# Designing a minibinder against a bacterial DUF4440 protein

The target is a bacterial DUF4440 domain-containing protein, shown here as a sequence that may be a single domain of it: MKHTEGAEQAILAAAEQLVTAFSHHDREAYFAAFSADATFIFHNLDRRLTNRAEYEAEWALWETRDGFRVHACRSSDRNLQIAGGVGIFTHSVETQAEFGGEVSTSRERETIVFEKATDGRWLAIHEHLSRAE

The starting design is a helical minibinder of 92 residues: NALVDRLAREARSEAFRKLVKLLRRALARGASAEDERRFYAFMRYFMTEREAEEILRLVRIARDGGARAGRAAMERVYELLSEVDRRTAADD

A model of the two together, with the target as the first chain:
Amino acid sequence: MKHTEGAEQAILAAAEQLVTAFSHHDREAYFAAFSADATFIFHNLDRRLTNRAEYEAEWALWETRDGFRVHACRSSDRNLQIAGGVGIFTHSVETQAEFGGEVSTSRERETIVFEKATDGRWLAIHEHLSRAE
Amino acid sequence: NALVDRLAREARSEAFRKLVKLLRRALARGASAEDERRFYAFMRYFMTEREAEEILRLVRIARDGGARAGRAAMERVYELLSEVDRRTAADD
Repeated sequence: MKHTEGAEQAILAAAEQLVTAFSHHDREAYFAAFSADATFIFHNLDRRLTNRAEYEAEWALWETRDGFRVHACRSSDRNLQIAGGVGIFTHSVETQAEFGGEVSTSRERETIVFEKATDGRWLAIHEHLSRAE
Repeated sequence: NALVDRLAREARSEAFRKLVKLLRRALARGASAEDERRFYAFMRYFMTEREAEEILRLVRIARDGGARAGRAAMERVYELLSEVDRRTAADD
């Protein structure tokens, strides 16, 4: 259907912009991709983050305490399921990141749920990152 | 250190081998606060804050404690890091 096609393209574009911002370690652009009330599950945190500001605080701590820096991120195996006004985007990511002065490559599977905001933009409202390989 | 050498030989990923290199630095006599921060930071790639804090505490005991306590702490570090390596290596 035309609306589904347009929504699909818009959500995939939002996902691409999110990944690109992350790949460049562009904190401002990356966090702008998320709703303020977005929630997050990361394998290296022992609690669910309940809003974007909490993730921003973790990111800042990773940068200052842990030397965190993203050097590259490649997205593959991208899939989108549109249901009930949300887009469930899944993909595999290969991320080259630095922690503790050491650069390494990781592979994760990621689910990002997008919802159309009142201003018409598709924003991420949930991210679940799990370890792969 | 035989246990550290074993961790390196058994490592299931390049990232974990890098973690073992940082562990060796953190265990060395004269290890700096920066050596510890780097080790802690890279552990956070693999595990939770609670797990990383426990391992760092044990590393300090292994480095600075008496011989018996230090050996026991190092054995525990080996056990914990081996488990982390196994669970983070690949999907089942």

The target site has three parts. Its strands carry the aromatic F99, the mostly polar stretch from E102 to R107, and R131. A helix presents the charged E58, R65 and D66, and a loop runs from H43 to D46.

All structures and outcomes here are computed predictions, and none has been measured. Each design makes one substitution in the running best, beginning with the starting design, which has no reliable placement on the target.

## 1. Y45F

Replacing Y45 in binder helix 3 with phenylalanine increases predicted affinity greatly. The binder now takes a defined position, with F45 resting against the target's F99, S104, T105 and S106. Only a hydroxyl has been removed, which suggests that this patch suits an aromatic ring but has trouble burying a polar tip. This design becomes the running best.

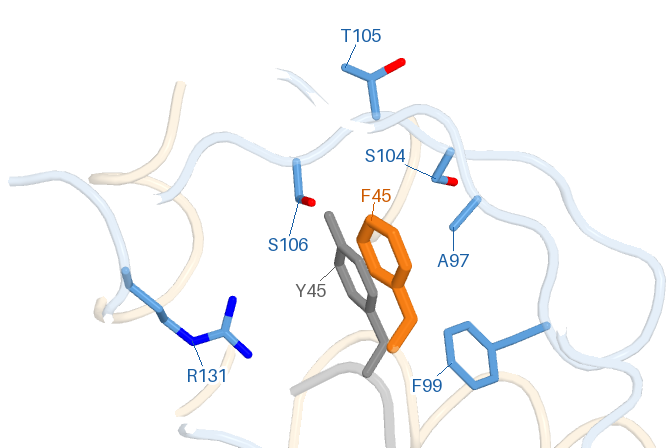
Y45F, with the old side chain in gray, the new one in orange, and target residues including F99 and S104 to S106 in blue. These views use one predicted model apiece and draw its polar contacts as dashes; some don't hold up in repeat predictions, and the text doesn't count them.

## 2. A8E

Glutamate in place of A8, in binder helix 1, leaves the ranking about the same. Neither residue makes lasting contact with the target. Elsewhere, the backbone of binder D91 gains a hydrogen bond to target R107, without evident benefit. A8 stays.

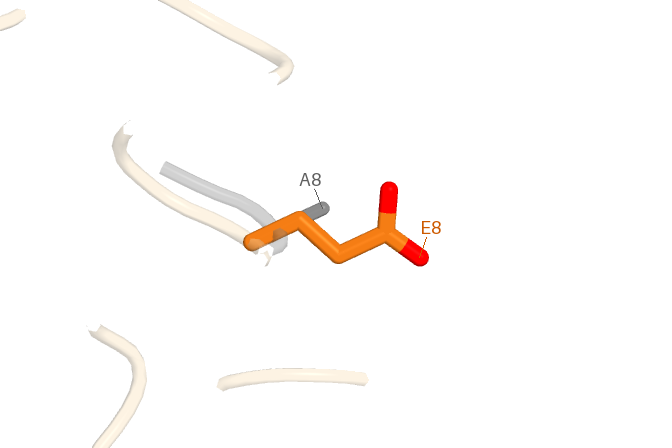
A8E, with no target residue near enough to draw.

## 3. R44V

The substitution R44V, in binder helix 3, is strongly disfavored by the calculation. The arginine forms a salt bridge with target D66, hydrogen-bonds to the backbone of target N44, and lies against D66 and F99. Valine is short and cannot make either polar interaction, which probably explains why the binder's placement becomes uncertain.

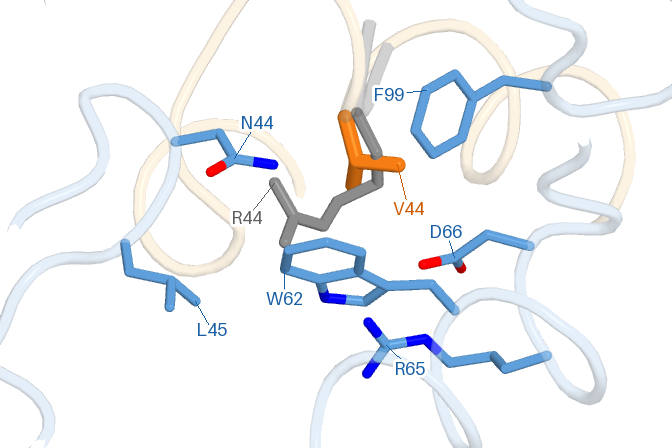
R44V laid onto the earlier design's pose, near target N44, R65, D66 and F99.

## 4. T48F

With phenylalanine at T48, in the loop after binder helix 3, the design ranks worse. Threonine fits against the target's N44, L45 and D46 and hydrogen-bonds to D46. The variant has no dependable pose, perhaps because it gives up that bond while adding a bulky ring.

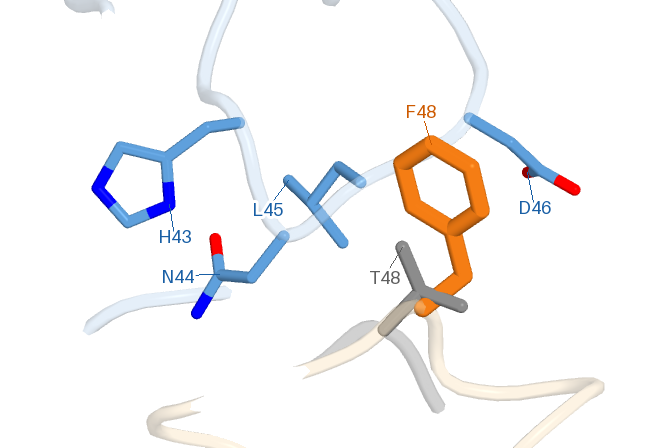
T48F beside the target loop from H43 to D46.

## 5. T48L

Predicted affinity decreases when binder T48 becomes leucine. Leucine touches the same target residues, N44, L45 and D46, but cannot hydrogen-bond to D46. Packing alone seems not to replace the threonine hydroxyl.

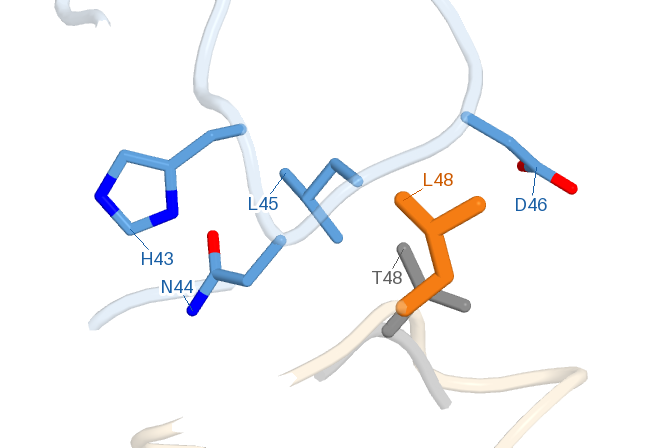
T48L with target H43, N44, L45 and D46.

## 6. F46Q

Changing F46 in binder helix 3 to glutamine gives a design that ranks worse. The backbone of F46 hydrogen-bonds to target R131, whereas Q46 only grazes it. Binder R44 gains a backbone hydrogen bond to target N44 but loses its salt bridge to D66 and its packing against F99, and binder F45 loses contact with target S104. The ring may therefore help hold its neighbors in position.

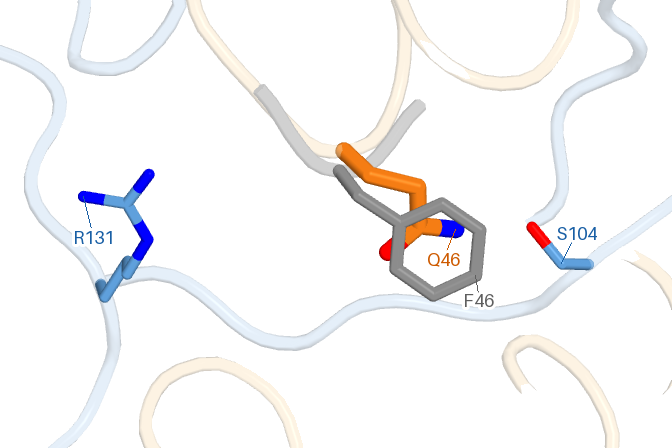
F46Q near target S104 and R131.

## 7. F42Q

Glutamine at F42, in binder helix 3, decreases predicted affinity sharply. The phenylalanine lies across the target's F99, E102 and S104, and without it the binder cannot be placed reliably. A flexible polar amide is probably a poor stand-in for a broad ring next to F99.

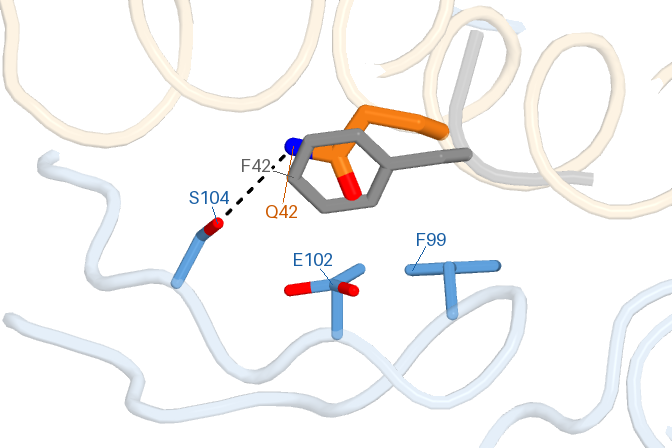
F42Q with target F99, E102 and S104.

## 8. F45I

The design with isoleucine at binder F45 ranks far worse. The ring's contacts with target F99 and S104 to S106 give way to an uncertain pose. Isoleucine is also hydrophobic, so together with the tyrosine result this suggests a need for a side chain that is both flat and nonpolar.

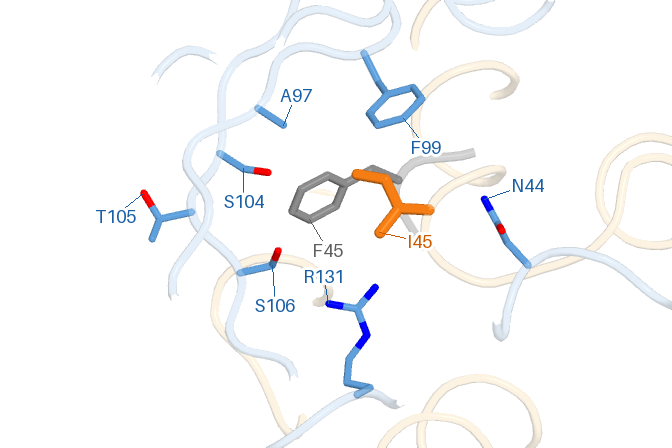
F45I among target residues including F99, S104, T105 and S106.

## 9. R44D

Swapping binder R44 for aspartate causes a large decrease in predicted affinity. In the earlier pose, a negative charge would now sit near target D66, arginine's salt-bridge partner, and no clear binding position emerges. Repulsion may contribute, although neutral valine shows that a large loss can occur without it.

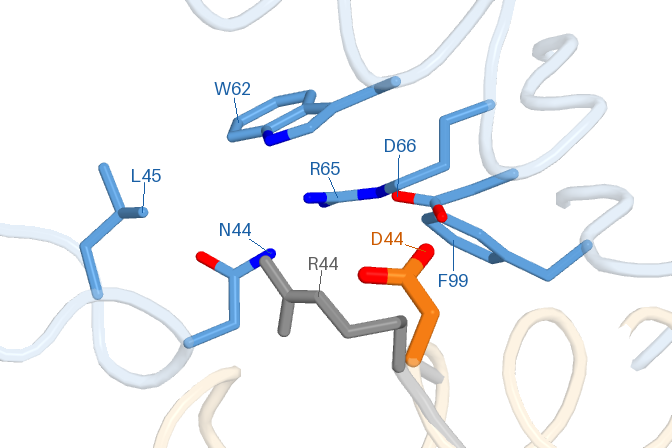
R44D overlaid on the earlier design's pose, with target N44, R65, D66 and F99.

## 10. T48K

Lysine at binder T48 is disfavored by the calculation. It still lies against target N44, L45 and D46, but forms neither a hydrogen bond nor a salt bridge with D46, despite the opposite charge. Binder F45 trades target S106 for A97, while binder L22 and R38 pick up target E102 and G100, respectively. These additions apparently do not make up for the losses.

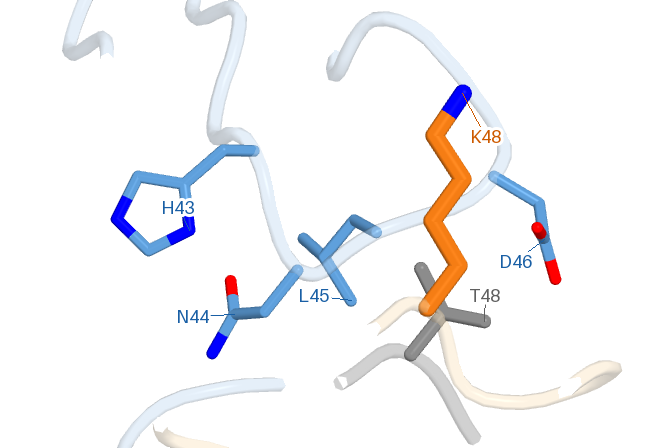
T48K next to target residues H43 to D46.

## 11. R44I

When isoleucine replaces binder R44, the design ranks far worse. As with valine and aspartate, the pose becomes unreliable. All three lack arginine's length and positive charge, which seem necessary to link target D66 with the backbone of target N44.

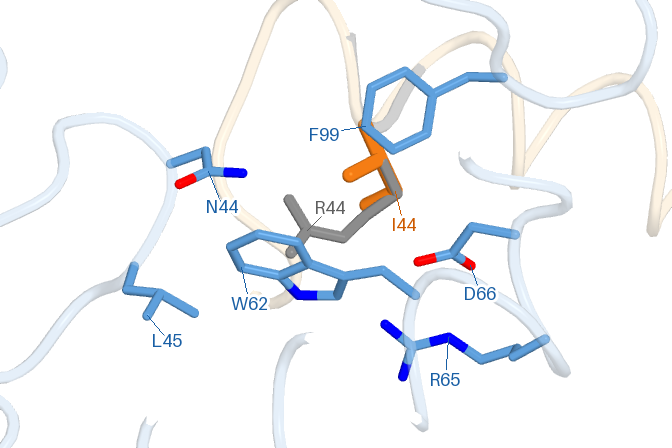
R44I placed on the earlier design's pose, alongside target N44, R65, D66 and F99.

## 12. R50Q

The substitution R50Q, in binder helix 4, decreases predicted affinity. Arginine rests against target D46 and forms a salt bridge with it. With neutral glutamine the binder has no settled placement, suggesting that the charge pair helps position this design.

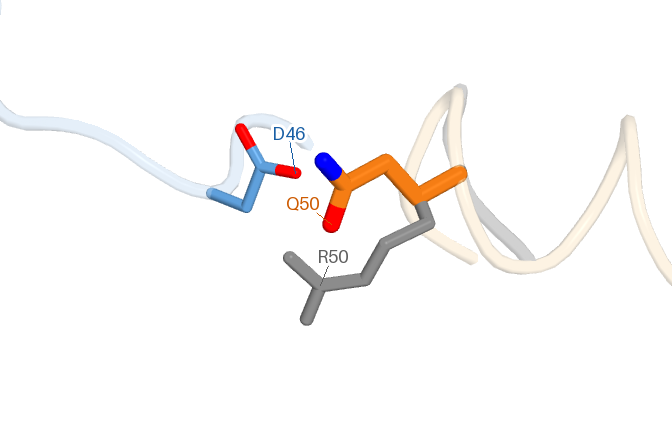
R50Q with target D46.

## 13. A41N

Asparagine at A41, in binder helix 3, is heavily disfavored. Alanine's methyl group sits directly against target D66, and the variant cannot be positioned with confidence. There may be too little room for a larger, polar side chain. The running best still carries only Y45F.

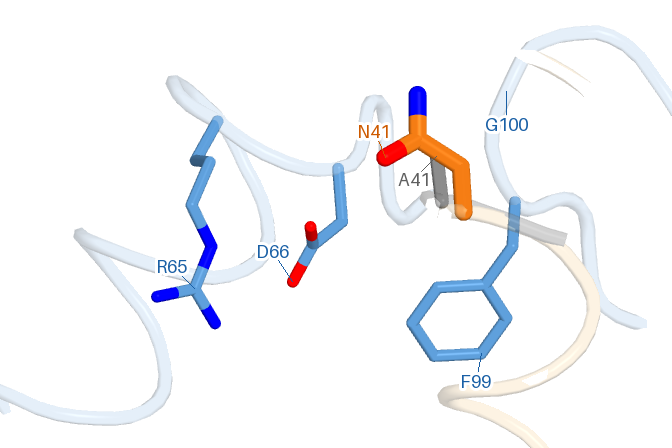
A41N near target R65, D66, F99 and G100.

## 14. D85N

Changing D85 in binder helix 5 to asparagine increases predicted affinity. Neither residue holds a contact with the target. Elsewhere, binder R44 gains a backbone hydrogen bond to target N44, and binder R87 replaces T88 against target R131. Removing the charge may act indirectly, but the contacts give no clear explanation. D85N joins Y45F in the running best.

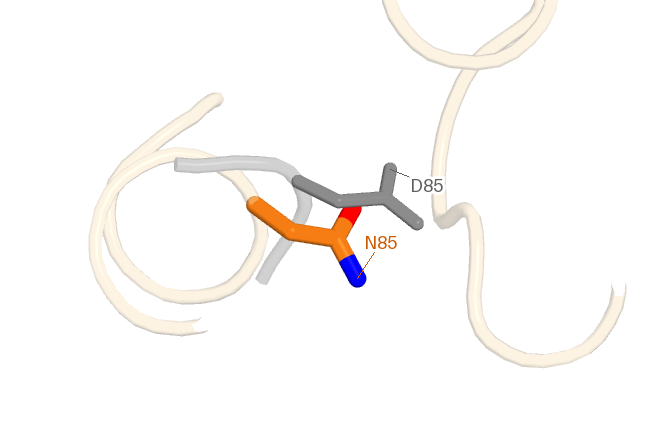
D85N, with no target residue close enough to appear.

## 15. A41G

With glycine at binder A41, the design ranks better. Where alanine presses against target D66, glycine only brushes D66, F99 and G100, and the backbone of binder R44 loses its new hydrogen bond to target N44. Given the asparagine result, a plausible reading is that this spot is tight and less bulk fits more easily. A41G is carried forward.

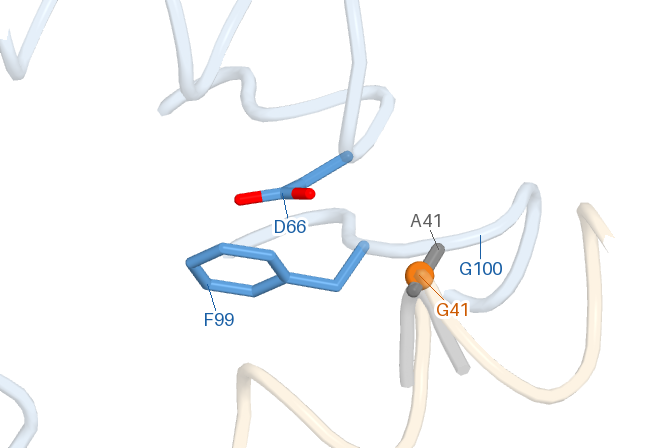
A41G with target D66, F99 and G100.

## 16. A89S

Serine at A89, in the binder's C-terminal tail, leaves predicted affinity essentially unchanged. Alanine makes only glancing contact with target R107, and serine has no consistent partner, so little seems to be at stake. The substitution is not kept.

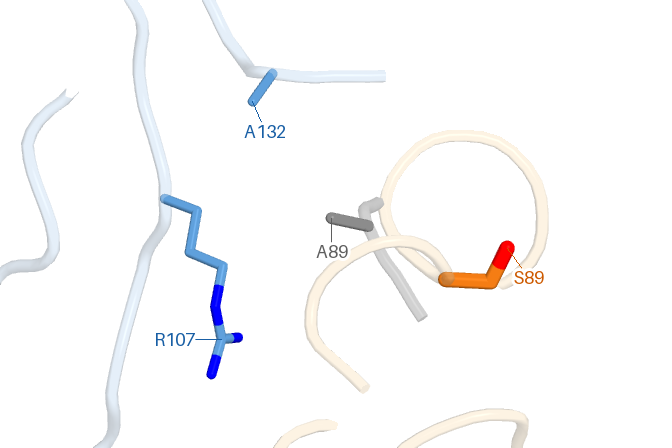
A89S near target R107 and A132.

## 17. F42K

Putting lysine at binder F42 decreases predicted affinity greatly. Lysine keeps contact with target E102 and hydrogen-bonds to S104, but no longer covers F99. As with glutamine, a polar side chain appears unable to replace the aromatic packing.

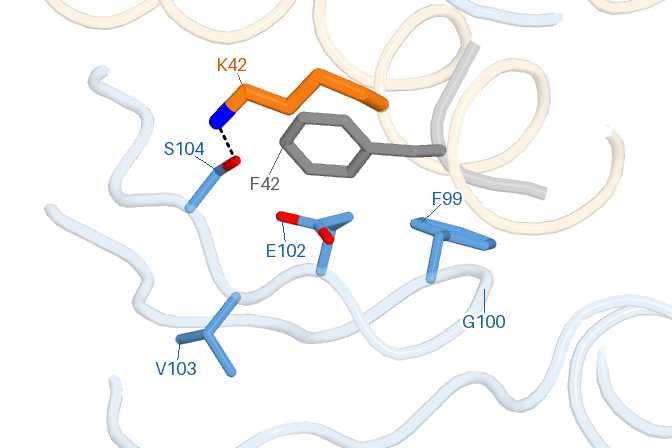
F42K among target residues including F99, E102 and S104.

## 18. F46W

Tryptophan at binder F46 is disfavored by the calculation. It keeps the backbone hydrogen bond to target R131 and adds packing against S104 and S106. Binder F45 also reaches target A97, and binder R44 regains its backbone bond to target N44. These extra contacts do not explain the decrease, and F46 stays.

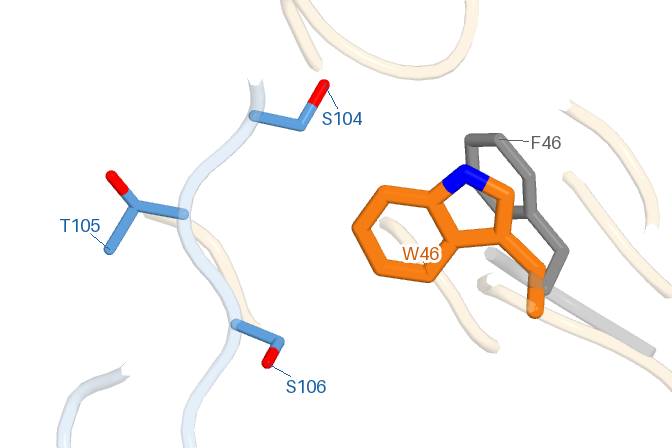
F46W with target S104, T105 and S106.

## What this target wants from a binder

The best design combines Y45F, D85N and A41G. It ranks far better than the start, and its interface is predicted with confidence.

Its sequence is: NALVDRLAREARSEAFRKLVKLLRRALARGASAEDERRFYGFMRFFMTEREAEEILRLVRIARDGGARAGRAAMERVYELLSEVNRRTAADD

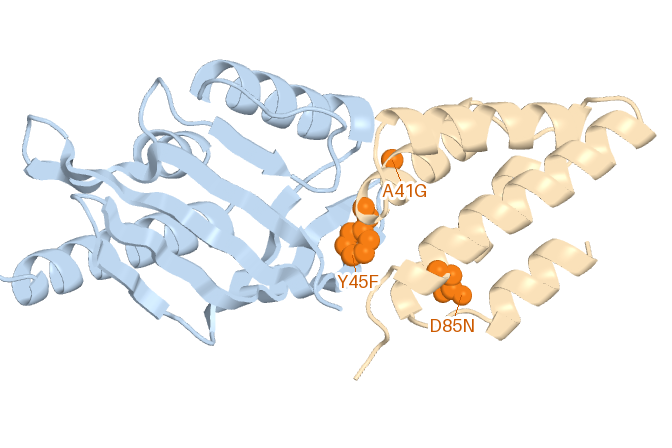
The final complex, with the target in pale blue, the binder in pale orange, and side chains that differ from the start as orange spheres.

The predictions favor an interface built on binder helix 3. Phenylalanines at 42 and 45 cover target F99 and the neighboring strand, while arginine at 44 links target D66 to the backbone of N44. Position 41 does best with glycine. At 46, whose backbone bonds to target R131, phenylalanine outranks both glutamine and tryptophan.

Near the target's loop, the calculation prefers binder T48 and R50, although their bonds to target D46 are absent from the final model. Salt bridges surround the core, joining binder R38, E49 and D92 to target E102, R65 and R107, respectively, but no substitution tests them. Away from the contacts, asparagine is favored over aspartate at binder position 85.

The predictions argue against polar side chains at binder position 42, a hydroxyl-bearing ring or branched aliphatic residue at 45, short hydrophobic or acidic residues at 44, and added bulk at 41 or 48.